The target is an EthD family reductase from the Bacteroidota/Chlorobiota group.

Target sequence: MVKLVAMYKTPSDIEMFEKHYFEKHMPLVDVIPGLIKSEVSKLKVLPGTESEYYMMTEMYYEDMDAFNAAMGSPEGKASARDLANFAKNRVDFFLGKVK

Starting nanobody, numbered sequentially along the chain: QVQLVESGGGSVQAGGSLRLSCAASGSTSDLARYGWFRQAPGKEREGVAALNVLIEQEYYANSVKGRFTVSLDNAKNTVYLQMNSLKPEDTALYYCAATGNWVGSLLRPEEANYWGQGTQVTVSA

Structure prediction before any mutation:
Amino acid sequence: MVKLVAMYKTPSDIEMFEKHYFEKHMPLVDVIPGLIKSEVSKLKVLPGTESEYYMMTEMYYEDMDAFNAAMGSPEGKASARDLANFAKNRVDFFLGKVK
Amino acid sequence: QVQLVESGGGSVQAGGSLRLSCAASGSTSDLARYGWFRQAPGKEREGVAALNVLIEQEYYANSVKGRFTVSLDNAKNTVYLQMNSLKPEDTALYYCAATGNWVGSLLRPEEANYWGQGTQVTVSA
Repeated sequence: MVKLVAMYKTPSDIEMFEKHYFEKHMPLVDVIPGLIKSEVSKLKVLPGTESEYYMMTEMYYEDMDAFNAAMGSPEGKASARDLANFAKNRVDFFLGKVK
Repeated sequence: QVQLVESGGGSVQAGGSLRLSCAASGSTSDLARYGWFRQAPGKEREGVAALNVLIEQEYYANSVKGRFTVSLDNAKNTVYLQMNSLKPEDTALYYCAATGNWVGSLLRPEEANYWGQGTQVTVSA
């Protein structure tokens, strides 16, 4: 099992970011072929630490082949294009192997 | 099939500026990331900048952050690398590269599906 992790930096307008994310972006993500599940976490900074990240989304796929097919799909690309509407230059991606 | 042609290389004094161009032609609609690489004599080819055109994000190597800017002119299918505050250490053969894979930041050489032939940049002290 693999997961795509999107780490979103603190937006300038939190209300507008969350409205777009949950009303526009997540519906595009939910229809991506091969997506097993997604989990959204709003992040809090632990005492004595600092972070530029506000929110994290974890998106699970069966394996690397399923992940690559999903990212290359029209639905995957549509979700990618939507990122510029609310998270331009404010998102980082990681690929995780679930042990 | 995609062809990439770099231009704009040359010689400048330290502190100067150059703008490199990478004209893309052919089946460019499937491309997702453009990257700039450089290779100095006796060194490995390294990625210095990338532009993800799907998510509209720019990425830079630490050695060039704040000095180099990558951009795209969609009408011309041309990617630019604006290089400011040039140092002798920036002397290299600069390559344009492209991939259809949108997931990633700076390109690794093995990710590139297409390469240009390169343009020389020489920065004198």

Every structure and outcome here comes from computational prediction, and none has been measured.

## Step 1: positions 54, 57, 100

Problem: What happens when the binder takes L54D and Q57R in CDR2, with G100R in CDR3?

Solution: Predicted affinity falls sharply. Leu54 originally rests against the target's helical Lys77, Ala80 and Arg81, while Gln57 hydrogen-bonds to the target backbone from Asn89 to Val91. Gly100 has no steady partner. With charges at all three positions, the binder has no reliable placement, so the responsible mutation is unclear.

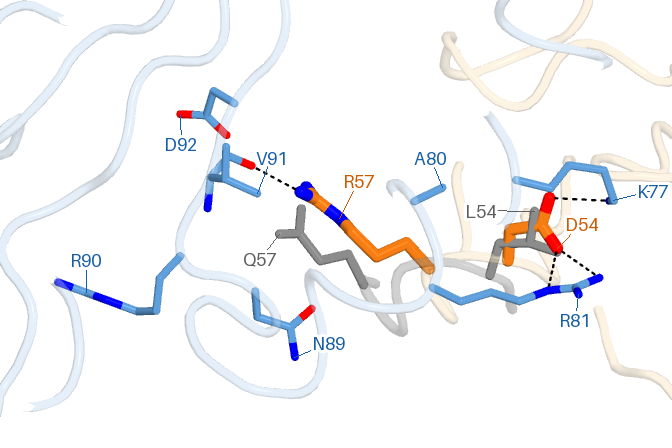
Q57R and L54D near target Lys77, Arg81 and Val91, with old side chains gray, new ones orange and target residues blue. Throughout, dashed lines are the polar contacts of just the one model drawn; only those that persist from model to model count as bonds in the text.

## Step 2: positions 54, 57, 103

Problem: How does the starting design respond to L54D, Q57T and V103Y?

Solution: The modelled interaction gets much weaker. Threonine may be too short for Gln57's hydrogen bonds, and tyrosine brings a hydroxyl to where Val103 meets the target's nonpolar Phe67 and Met71. No convincing complex emerges to test either idea.

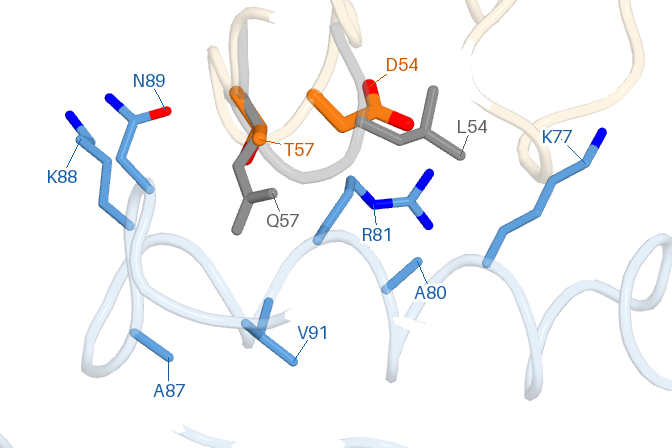
Q57T and L54D overlaid on the earlier pose, near target Lys77, Arg81 and Asn89.

## Step 3: positions 54, 55, 102

Problem: What do L54M, I55K and W102Y do together?

Solution: They come out far behind in the prediction, with the binding position uncertain. The binder's Trp102 covers target Met71, Ala80 and Phe93 and hydrogen-bonds to Met71's backbone, work a smaller ring may not match. Lysine also puts a charge where Ile55 meets the target's nonpolar Ala80 and Leu83.

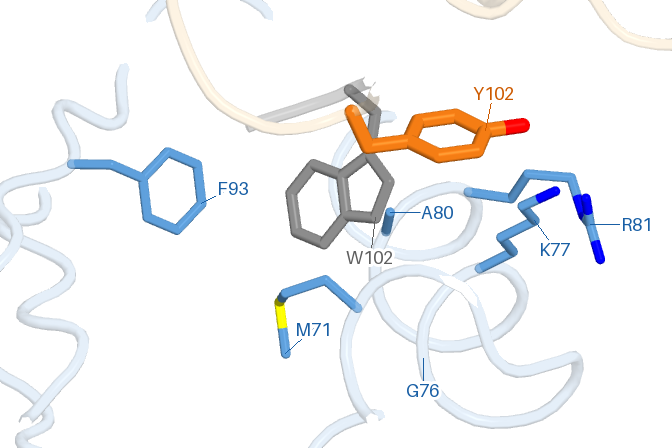
W102Y overlaid on the earlier pose, near target Met71, Ala80 and Phe93.

## Step 4: positions 54, 57, 103

Problem: Where do L54Q, Q57E and V103L leave the design?

Solution: Its predicted affinity is much lower, and no dependable arrangement appears. Unlike Gln57, glutamate cannot donate side-chain hydrogen bonds to the target backbone, a plausible cost. The more polar Gln54 and the longer Leu103 could also contribute.

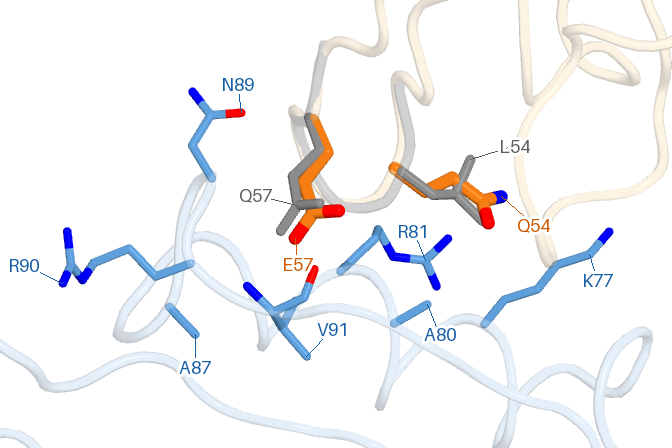
Q57E and L54Q overlaid on the earlier pose, near target Arg81, Asn89 and Val91.

## Step 5: positions 54, 55, 56, 102

Problem: What follows from L54I, I55E, E56A and W102S?

Solution: Modelled binding weakens greatly, and the docking becomes uncertain. Serine removes Trp102's broad ring, alanine cannot keep Glu56's salt bridge to target Lys88, and Glu55 brings charge to a nonpolar contact. These likely costs cannot be separated.

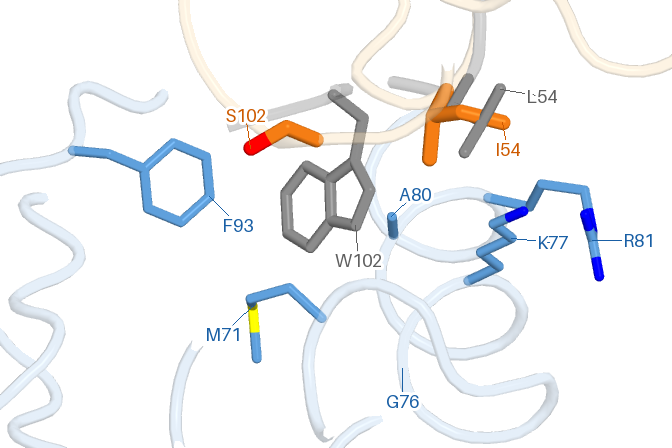
W102S and L54I overlaid on the earlier pose, near target Met71, Lys77 and Phe93.

## Step 6: positions 57, 100, 103

Problem: How do Q57R and G100R fare alongside V103F?

Solution: The modelled interaction gets much stronger. Phe103 keeps valine's contacts with target Phe67 and Met71 and extends to Leu4, Phe93 and Leu95 on the strands. An aromatic ring suits this hydrophobic patch and probably helps, though it is not tested alone. Arg57 retains a hydrogen bond to the target's Val91 backbone, while Arg100 only grazes the target.

Elsewhere, the binder's Asp30 gains a backbone hydrogen bond to Lys77, and its Asn101 bonds to Asn68, while some CDR2 contacts fade. All three mutations carry forward into the best design so far.

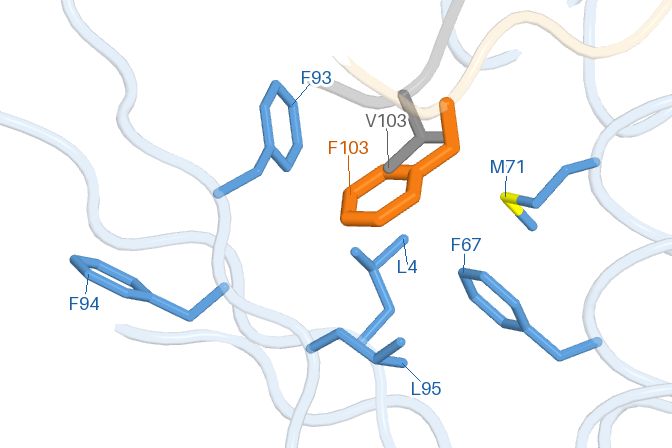
V103F among target Leu4, Phe67, Met71, Phe93 and Leu95.

## Step 7: positions 32, 55, 101

Problem: What is the effect of adding A32N in CDR1, I55L and N101R?

Solution: The variant lands far behind the best design so far in the prediction, without a trustworthy pose. Binder Ala32 and Ile55 only brush the target beforehand. Asn101 has more to lose, bonding to target Asn68 and resting on Met71, but that does not establish the cause.

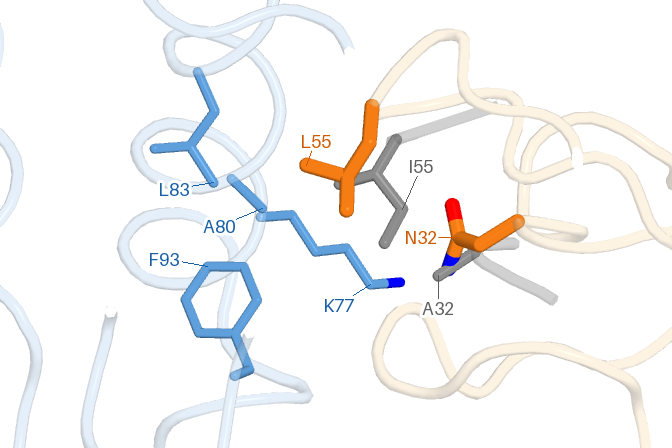
I55L and A32N near target Lys77, Ala80, Leu83 and Phe93.

## Step 8: positions 32, 55, 108

Problem: What if A32N and I55L come with R108S in CDR3?

Solution: Predicted affinity drops steeply, and the binder's placement is unresolved. Asn101 is intact here, so its replacement is not needed for such a fall. Arg108 has no steady target partner, and the contacts do not explain the result.

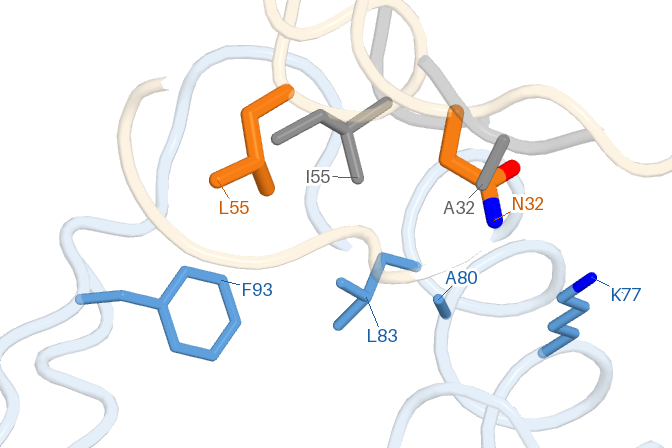
I55L and A32N beside target Lys77, Ala80, Leu83 and Phe93.

## Step 9: positions 57, 100, 103

Problem: How does the design take R57K, R100A and F103R?

Solution: Its modelled interaction is far weaker, with no credible docking. Arginine at 103 would put a charge among target Leu4, Phe93 and Leu95, where burial should be costly. Lys57 may also reproduce Arg57's bond to the Val91 backbone poorly.

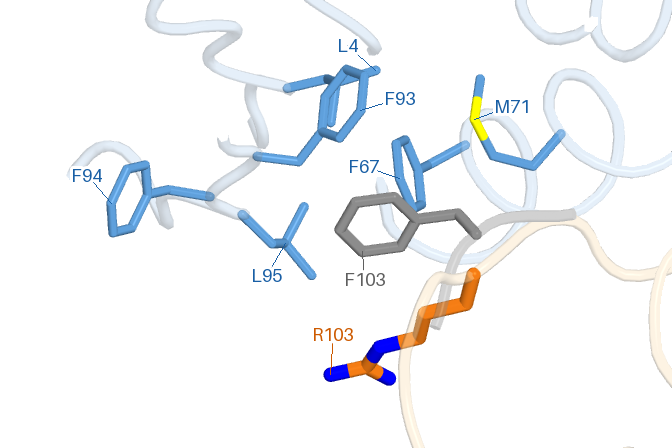
F103R overlaid on the earlier pose, near target Leu4, Phe67, Phe93 and Leu95.

## Step 10: positions 32, 55, 100, 101

Problem: What comes of A32T, I55L, R100S and N101D?

Solution: The prediction puts this combination far behind and cannot place it securely. Asp101 lacks the amide donor that Asn101 may use with target Asn68. The other three positions make only light contacts, which offer little explanation.

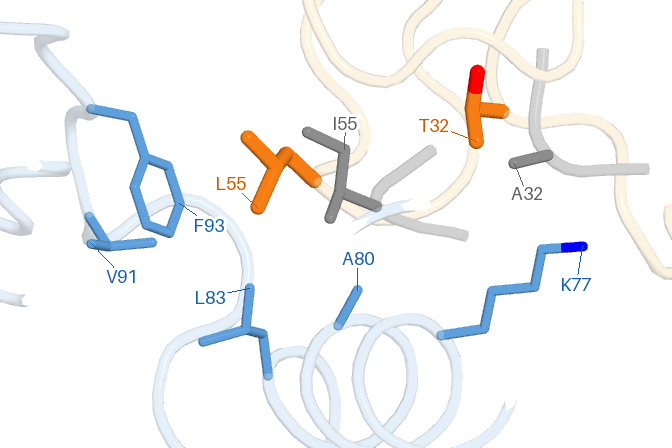
I55L and A32T near target Lys77, Ala80, Val91 and Phe93.

## Step 11: positions 55, 57, 100, 101

Problem: How do I55V, R57T, R100H and N101S compare with the best design so far?

Solution: Predicted binding is much weaker. All four side chains shorten, so Thr57 may fall short of the target's Val91 backbone, and Ser101 of its Asn68. With no settled structure, this remains an inference.

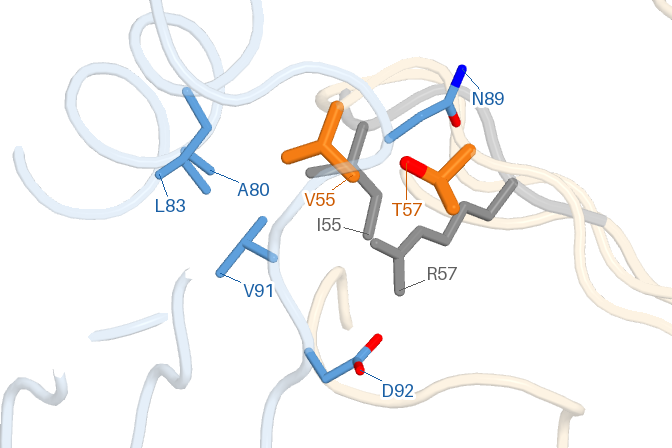
I55V and R57T near target Ala80, Leu83 and Val91.

## Step 12: positions 57, 101, 103

Problem: What results from R57P, N101I and F103M?

Solution: There is a large fall in predicted affinity, and the pose is in doubt. Proline constrains CDR2 and cannot supply Arg57's hydrogen bond, while isoleucine has no polar group for target Asn68. Methionine stays hydrophobic but lacks Phe103's flat face against the target's strands.

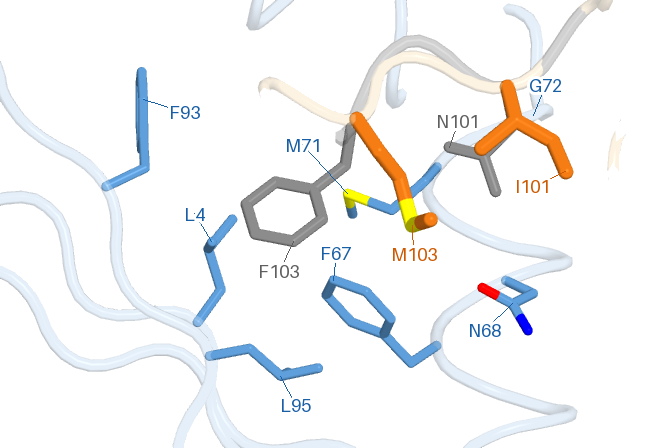
F103M and N101I overlaid on the earlier pose, near target Leu4, Asn68 and Phe93.

## Step 13: positions 56, 57, 101

Problem: What changes with E56D, R57K and N101L?

Solution: The modelled interaction weakens markedly, leaving no clear binding mode. The first two mutations preserve charge but alter reach and shape, perhaps disturbing Glu56's salt bridge to target Lys88 and Arg57's bond to Val91. Leu101 also gives up the polar group facing target Asn68.

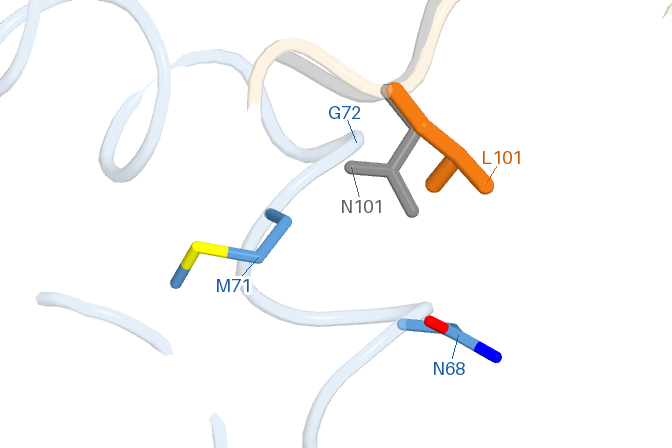
N101L near target Asn68, Met71 and Gly72.

## Step 14: positions 32, 54, 55, 105

Problem: What happens when A32N and I55L are joined by L54D and S105G?

Solution: Predicted affinity rises, and the pose shifts. Asp54 replaces leucine's packing on target Lys77 and Ala80 with salt bridges to Lys77 and Arg81, a natural match for this positive stretch of helix. Leu55 and Arg57 now lean on target Phe93, and Asn32 hydrogen-bonds to the Asn68 backbone. CDR3's position 105 still has no steady contact.

The binder's backbone bond to Lys77 passes from Asp30 to Ser29, and Glu56 loses its salt bridge. All four mutations are kept. Three appeared in earlier setbacks, so their value seems to depend on the surrounding sequence.

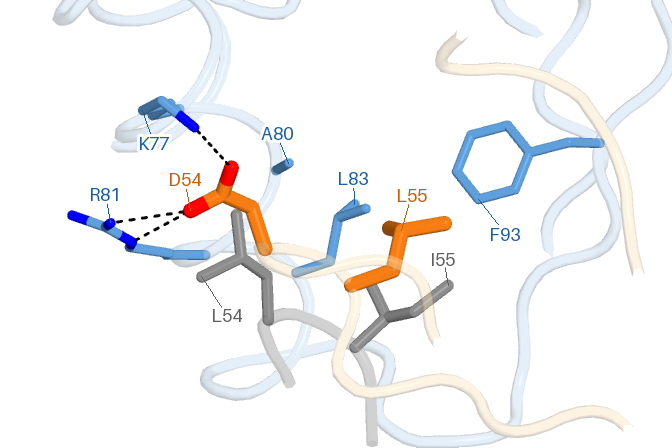
L54D and I55L near target Lys77, Arg81 and Phe93.

## Step 15: positions 29, 54, 57, 103

Problem: How does this design respond to S29V, D54N, R57K and F103Y?

Solution: It comes out far behind in the prediction, with no firm placement. Neutral Asn54 cannot form the salt bridges to target Lys77 and Arg81. Tyr103 also adds a hydroxyl where phenylalanine now meets target Leu4, Phe93, Phe94 and Leu95. Either could matter, as could the other two mutations.

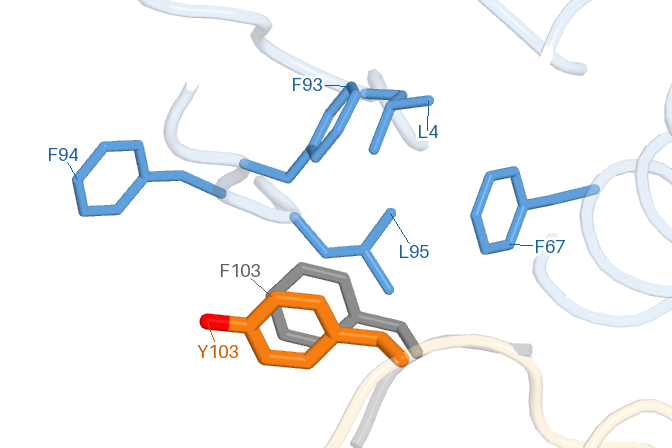
F103Y near target Leu4, Phe93, Phe94 and Leu95.

## Step 16: positions 29, 101, 103

Problem: What do S29P, N101G and F103D bring?

Solution: They bring a much weaker modelled interaction and an ill-defined complex. Aspartate trades Phe103's ring for a small charged group, probably a poor fit to the hydrophobic strands. Pro29 may disturb the backbone bond to target Lys77, and Gly101 has no side chain for target Asn68.

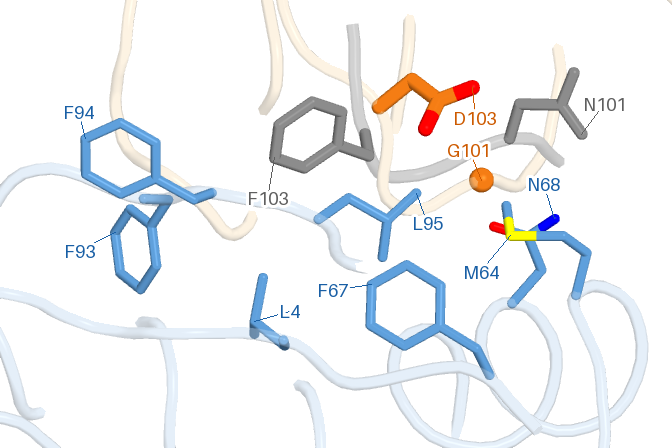
F103D and N101G overlaid on the earlier pose, near target Leu4, Asn68 and Phe93.

## Step 17: positions 32, 53, 54, 57

Problem: What is the outcome of N32D, V53I, D54Q and R57I?

Solution: Predicted affinity falls a long way, and the binder's orientation is uncertain. Gln54 removes the charge paired with target Lys77 and Arg81. Neither Asp32 nor Ile57 can donate a side-chain hydrogen bond, which probably costs their links to the target backbone at Asn68 and Val91.

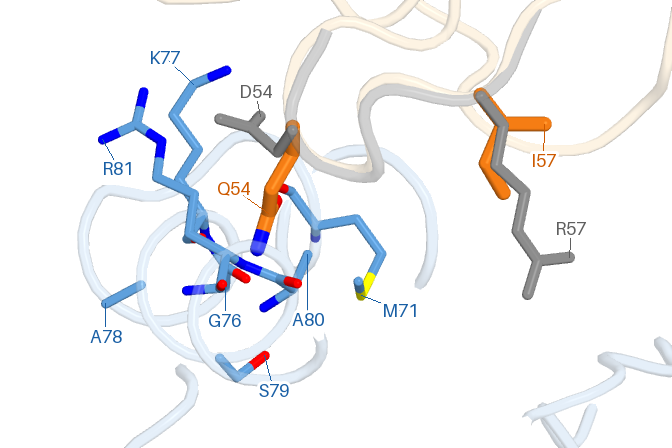
R57I and D54Q overlaid on the earlier pose, near target Lys77, Ala80 and Arg81.

## Step 18: positions 31, 53, 101

Problem: How do L31M, V53I and N101R fare together?

Solution: They come out ahead in the prediction and are kept. In CDR1, Met31 takes over Ser29's backbone hydrogen bond to target Lys77, which Leu31 only grazed. Ile53, like valine, just brushes Lys77. Arg101 gives up the hydrogen bond to target Asn68 and sits lightly against it and Met64, so that bond is dispensable here. The contacts do not clearly explain the gain.

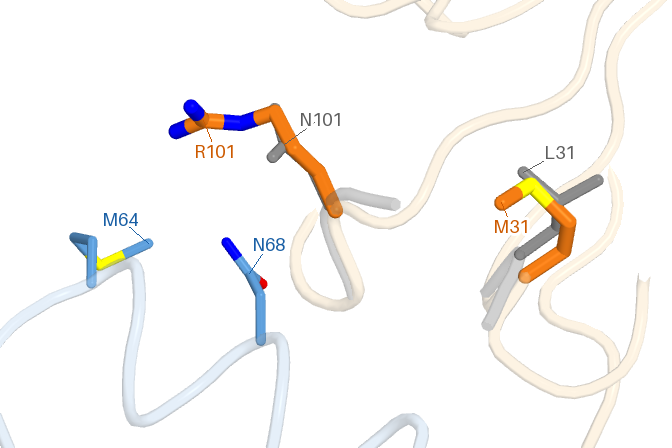
N101R and L31M, with target Met64 and Asn68.

## What the predictions favor

The best design overall combines the mutations of steps 6, 14 and 18. It has a confidently modelled interface and much higher predicted affinity than the start.

Final sequence: QVQLVESGGGSVQAGGSLRLSCAASGSTSDMNRYGWFRQAPGKEREGVAALNIDLEREYYANSVKGRFTVSLDNAKNTVYLQMNSLKPEDTALYYCAATRRWFGGLLRPEEANYWGQGTQVTVSA

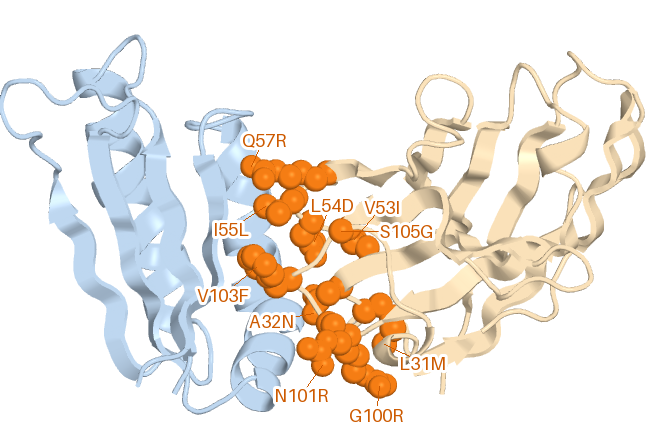
The final complex, with the target pale blue, the binder pale orange and side chains that differ from the start as orange spheres.

The predictions favor an aromatic core in CDR3. The binder's Trp102 covers target Leu4, Phe67, Met71 and Phe93, while Phe103 lies against Leu4 and Phe93 through Leu95. In CDR2, hydrophobic Leu55 adds to the packing on Phe93.

Around that core, they favor an acidic Asp54 facing target Lys77 and Arg81, and hydrogen-bond donors for the target backbone: Arg57 for Val91 and Asn32 for Asn68. A backbone bond from CDR1 to Lys77 persists, although the binder residue supplying it changes.

The changes to avoid are shrinking Trp102, putting charge or a hydroxyl at 103, neutralizing Asp54 and replacing Arg57, even with lysine. Each appears only in variants with much weaker predicted binding. Because mutations always come in groups, these are tendencies, and a residue's value can change with the rest of the binder.